# Fitting a minibinder to amidophosphoribosyltransferase

A tryptophan offers its broad indole ring from one helix of our target, amidophosphoribosyltransferase. The site also includes leucine, valine and phenylalanine side chains, along with acidic and basic ones. Facing them is an 82-residue helical minibinder.

Target sequence: MVERSKDWIRQAERDLAVAEDLLGAEDFEWSCFVAQQAAEKGIKAVLQRLNASAWGHSVFELMRIMSNKVEVNEELLNCARSLDRYYVPTRYPNGFESGSPYEYFTRRDAEDAIVCSRRIIEFCNGILA

Starting binder: SYLEVRNRLVAFREHAAEDESPEMHQAIANALKAVLRKGARETGDPRLKEKFQRIVARIEQMQGEGESLEAILEAAQEMLEQ

The binder's second helix lays Q26 and A27 against that tryptophan, target W30, while its first helix meets target R14, D15, V18 and D21. Each mutant is built from the best design so far and compared with it. All structures and binding effects here are computed, not measured.

## The loop and the third helix

Problem: Does D19S improve this binder's predicted affinity?

Solution: No, it is about steady. In the loop after the first helix, binder D19 forms a salt bridge with target K41 but sits near the like charge of target D15. Serine gives up both, so the lost attraction and relieved repulsion may cancel. D19 stays.

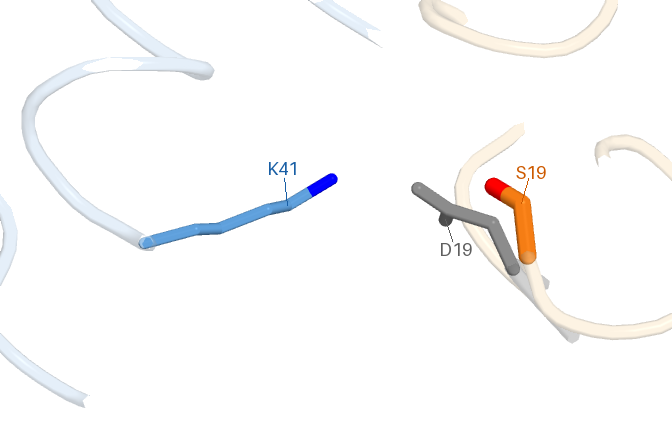
D19S beside target K41, with the old side chain gray, the new one orange and the target residue blue. The close-ups each come from a single predicted structure, whose polar contacts are dashed; the text follows the consensus of the predictions, so the two can differ.

Problem: Is L48D tolerated without loss of affinity?

Solution: Yes, and predicted affinity even improves. Neither leucine nor aspartate at this third-helix position keeps contact with the target, so the contacts don't explain the gain. L48D is carried forward.

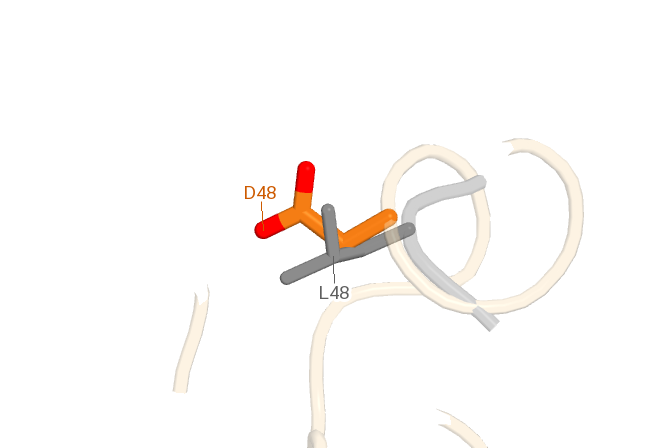
L48D, with no target residue near enough to draw.

## The charged patch and the methionine's seat

Problem: Would E14D, H15F, M24L and Q26M be worth keeping together?

Solution: No, modelled binding declines. On the first helix, binder E14 and E18 lose their salt bridges to target R14, and the shorter D14 only grazes target R10. Binder H15 lies against target R14, D15 and V18 and hydrogen-bonds to D15, whereas phenylalanine just brushes R14.

On the second helix, M24 reaches target D15, V34 and Q37, but leucine keeps only V34. Binder M26 scarcely meets target W30. A new contact between binder I28 and target V18 apparently cannot compensate, though no single swap can be blamed.

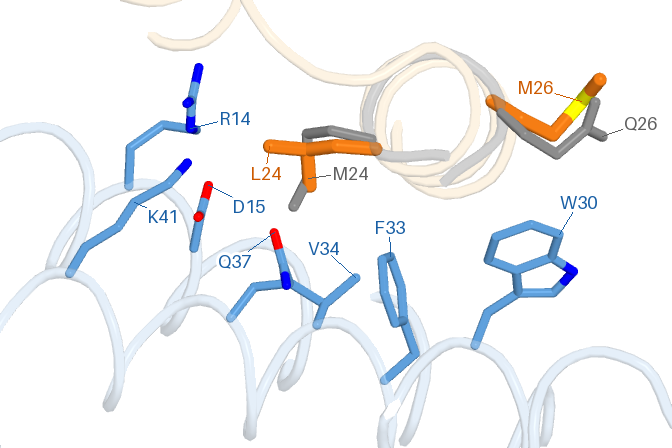
M24L and Q26M among target residues including D15, W30, V34 and Q37.

Problem: Suppose E14Q goes in alone. Is binding predicted to drop?

Solution: Yes, it is. Glutamine is about the size of glutamate but uncharged, and the salt bridge to target R14 fades to a light touch. The negative charge seems to be what counts, and E14 stays.

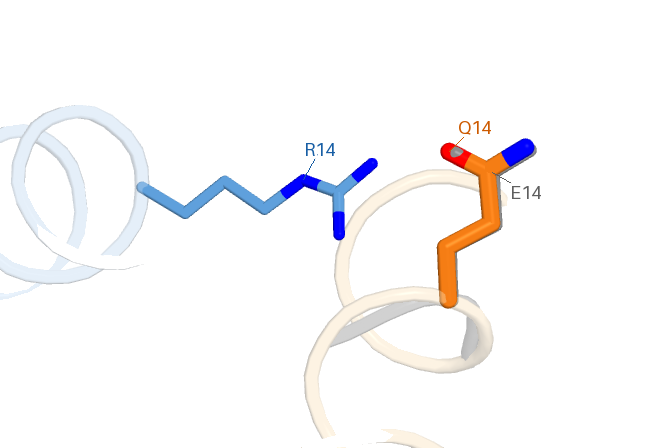
E14Q next to target R14.

Problem: Judge the M24R mutant: does binding drop?

Solution: Yes, predicted binding drops steeply, and the binder has no reliable placement on the target. Methionine's flexible, neutral chain fits among target D15, V34 and Q37. Arginine's large charged tip is probably hard to bury there, especially near target K41.

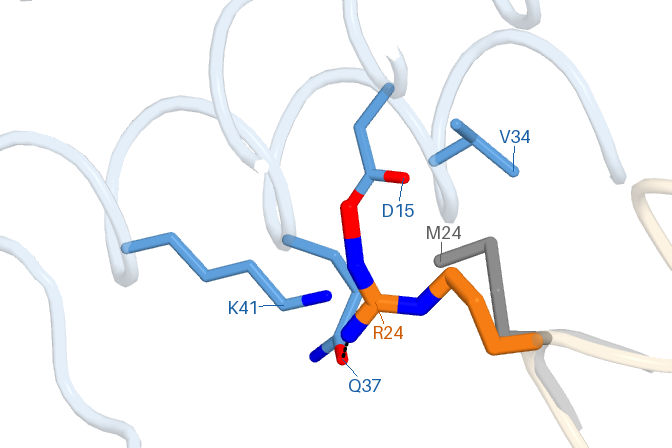
M24R with target D15, V34, Q37 and K41.

## Around the tryptophan

Problem: Could A27M give the binder a tighter hold?

Solution: No, the computed hold is far looser. Methionine keeps alanine's contact with target W30 and adds V34, while binder A31 gains target V18. However, binder F12, M24 and Q26 part from target V18, Q37 and W30, respectively. The bulkier side chain likely wedges its neighbors out of place.

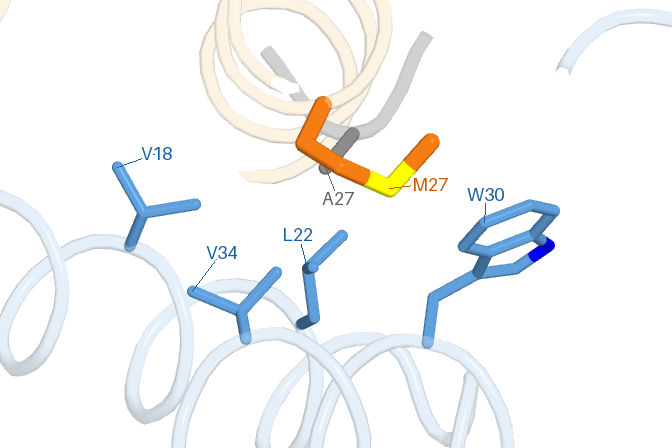
A27M with target V18, L22, W30 and V34.

Problem: Can you tell whether N30L improves affinity?

Solution: Yes, predicted affinity improves. On the second helix, asparagine only skims target L22, D27 and W30. Leucine settles against W30, plausibly because a nonpolar side chain better suits the indole surface. N30L joins the best design so far.

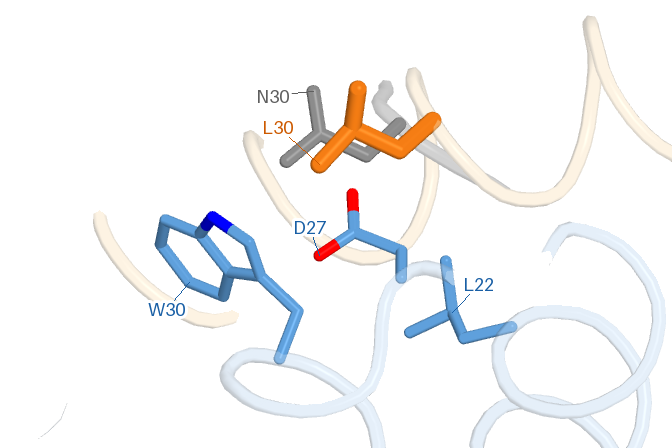
N30L with target L22, D27 and W30.

Problem: Can the binder take S21D without losing affinity?

Solution: Yes, with computed affinity essentially unchanged. The loop serine has no lasting target contact, and aspartate merely brushes target Q37, apparently too little to matter. The swap is not adopted here.

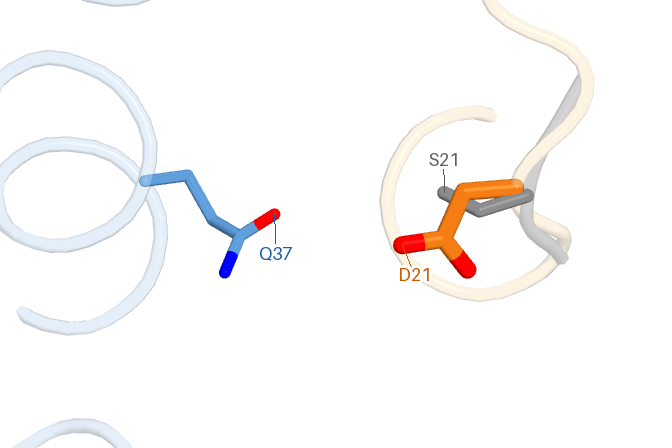
S21D near target Q37.

Problem: If Q26I were adopted, would it earn its place?

Solution: Not especially; predicted binding barely changes. Isoleucine rests on target W30, as glutamine does, and also reaches target N94 to no evident benefit. The best design so far keeps Q26.

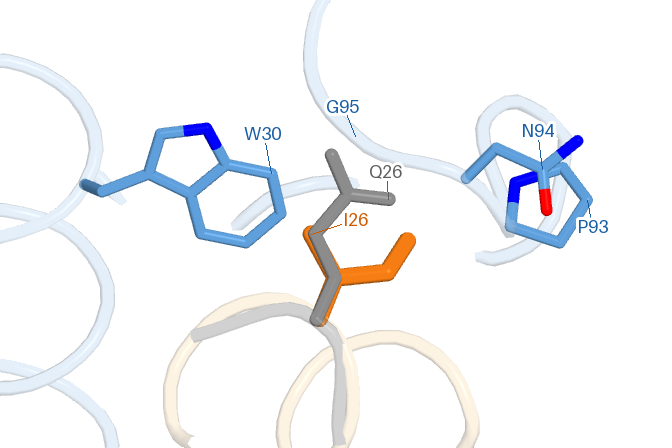
Q26I with target W30, P93, N94 and G95.

Problem: Assume E4A, S21D, E23M and Q26I arrive together. Is binding predicted to drop?

Solution: No, it's predicted to rise. Early in the second helix, E23 leans on target F33, whereas methionine spreads across target W30, F33 and R91. Binder I26 keeps the W30 contact, binder D21 grazes target Q37, and first-helix position 4 has no steady partner either way.

Methionine suits aromatic surfaces, and S21D and Q26I each do little alone, so E23M is a tempting explanation. It is not tested separately, though, so credit belongs to the set. All four swaps are carried forward.

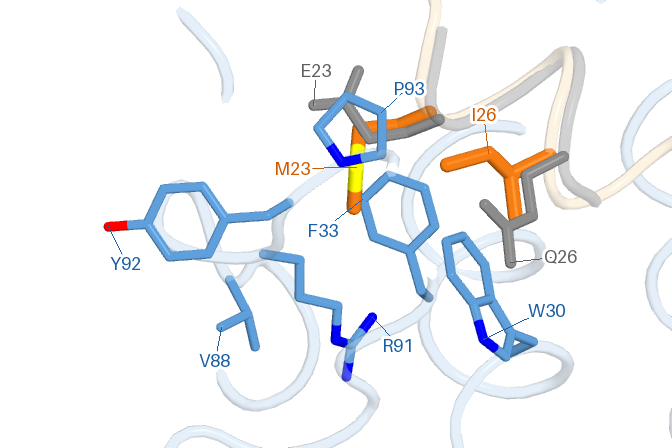
E23M and Q26I among target residues including W30, F33 and R91.

## Across both contact helices and their loop

Problem: Judge the mutant with E14R, H15N, M23L and A31L: does binding drop?

Solution: Yes, predicted binding falls sharply, leaving no trustworthy bound arrangement. Arginine at binder position 14 would face target R14, turning attraction into repulsion. The other swaps could disturb binder H15's hydrogen bond, M23's aromatic contacts and A31's fit against target D21 and L22. Their effects cannot be separated.

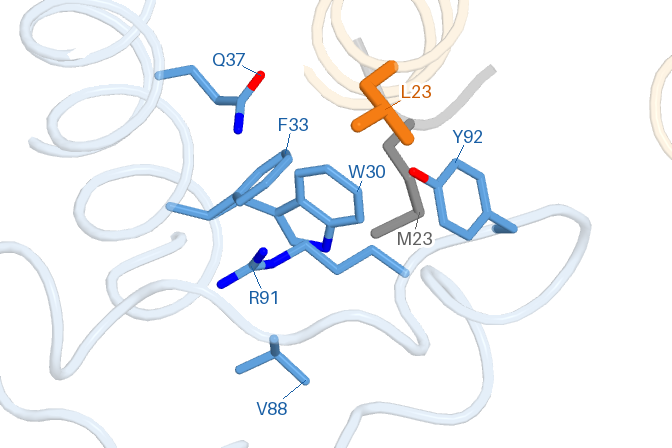
M23L among target residues including W30, F33 and R91.

Problem: Could R8G, F12Y, H15Y and D21L tighten the binder's grip?

Solution: No, the modelled grip is much looser. Glycine removes binder R8's salt bridge to target D21, although Y12 hydrogen-bonds to that aspartate and stays on target V18. Binder Y15 meets target R14 and V18 but lacks histidine's hydrogen bond to D15. In the loop, L21 only skims target F33, Q37 and T90.

Binder M23, M24 and A31 also lose target R91, D15 and D21, respectively. The missing polar anchors may contribute, but no swap is isolated.

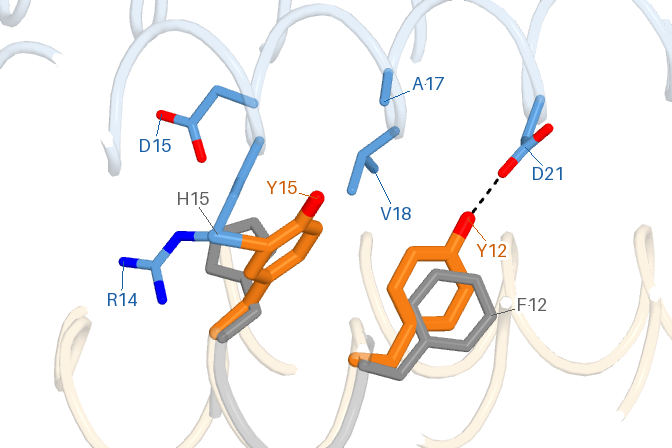
H15Y and F12Y with target R14, D15, A17, V18 and D21.

Problem: Does D21K in the binder's loop improve affinity?

Solution: No, predicted affinity plunges, and no convincing complex emerges. The aspartate hardly touches target Q37, so that contact doesn't explain the loss. Since serine does about as well as aspartate, the trouble may be adding positive charge near a site containing target K41 and R91.

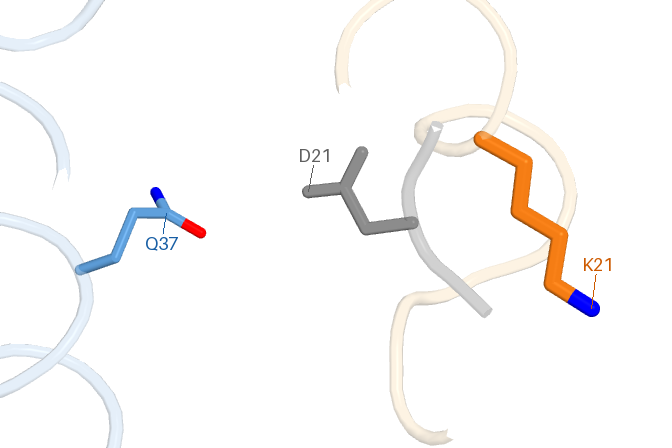
Binder swap D21K near target Q37.

Problem: Is M24H tolerated without loss of affinity?

Solution: No, a great deal of predicted affinity is lost. Histidine contacts and hydrogen-bonds to target Q37 but abandons D15 and V34. Binder F12, M23 and A31 also lose target V18, R91 and L22, respectively. A rigid polar ring appears a poor substitute for a pliable nonpolar chain.

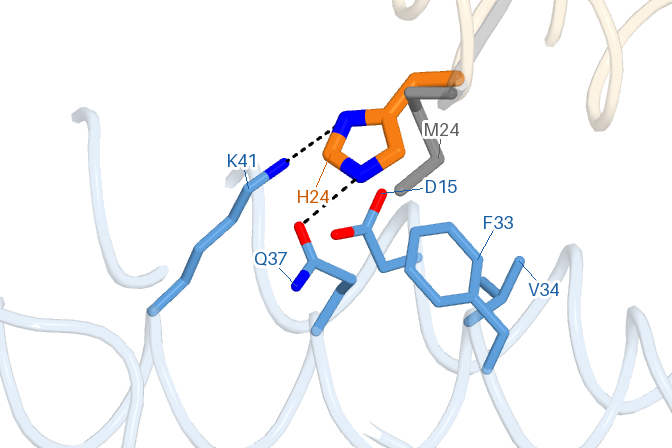
M24H with target D15, F33, V34, Q37 and K41.

Problem: Would L30Q be worth keeping?

Solution: No, computed binding declines. Glutamine leaves target W30 and only brushes L22 and D27, while binder A31 loses target D21. Binder M23 and I26 pick up target F96 and N94, respectively, without making up the difference. As with N30L, the comparison suggests that this position prefers a nonpolar side chain.

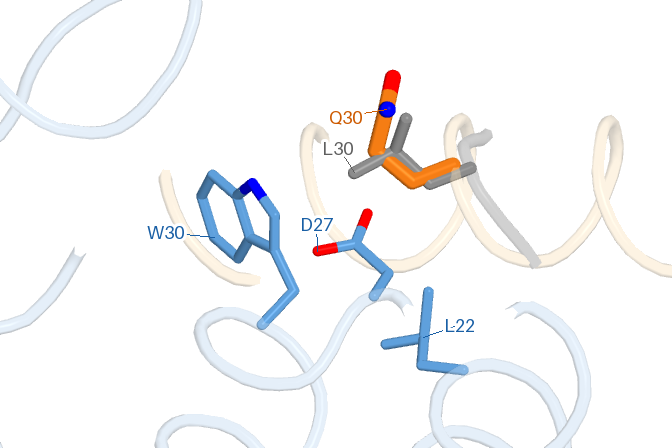
L30Q with target L22, D27 and W30.

Problem: Suppose E18K, L30E, A31L and E60D are introduced. Is binding predicted to drop?

Solution: Yes, by a wide margin, and the binder cannot be placed with confidence. E18K reverses a charge that pairs with target R10 and R14, L30E puts an acid against target W30, and A31L may crowd target D21 and L22. Binder E60, on the third helix, has no steady contact to lose. Any of several swaps could be responsible.

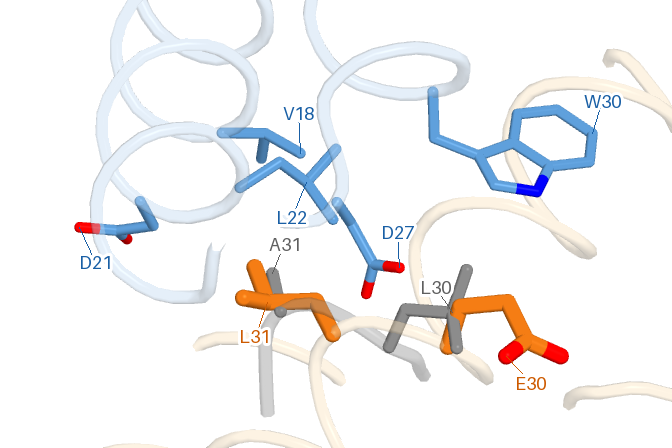
A31L and L30E with target V18, D21, L22, D27 and W30.

## What this surface wants

The best design overall carries E4A, S21D, E23M, Q26I, N30L and L48D. It is predicted to bind far better than the start, with a confidently modelled interface.

Final binder: SYLAVRNRLVAFREHAAEDEDPMMHIAIALALKAVLRKGARETGDPRDKEKFQRIVARIEQMQGEGESLEAILEAAQEMLEQ

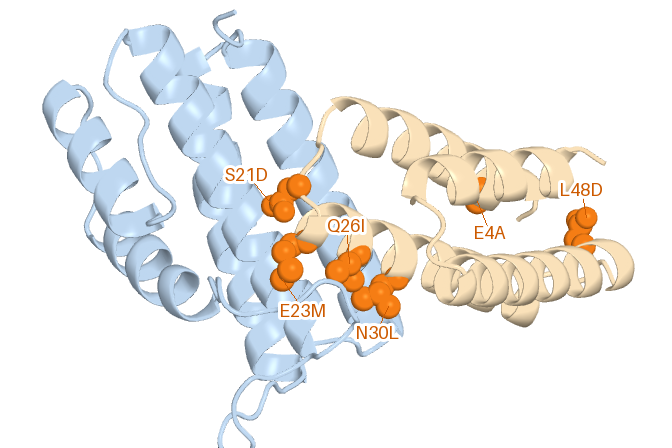
The whole final complex, with the target pale blue, the binder pale orange and side chains that differ from the start as orange spheres.

The predictions favor nonpolar cover for target W30, supplied by binder M23, I26, A27 and L30. The evidence is clearest for leucine at 30, which beats both asparagine and glutamine. Position 27 does far better as alanine than methionine, while 26 accepts glutamine or isoleucine. At 24, methionine is favored for its reach across target D15, V34 and Q37.

Along the first helix, the favored design matches charges: binder R8 pairs with target D21, E14 with target R14, and E18 with target R10 and R14. Binder H15 hydrogen-bonds to target D15, and F12 covers target V18. Of these, only E14 is tested alone.

The predictions argue against neutralizing binder position 14, or placing lysine at 21, arginine or histidine at 24, bulk at 27, or a polar side chain at 30. They also suggest that a new contact is worth little if it displaces existing ones.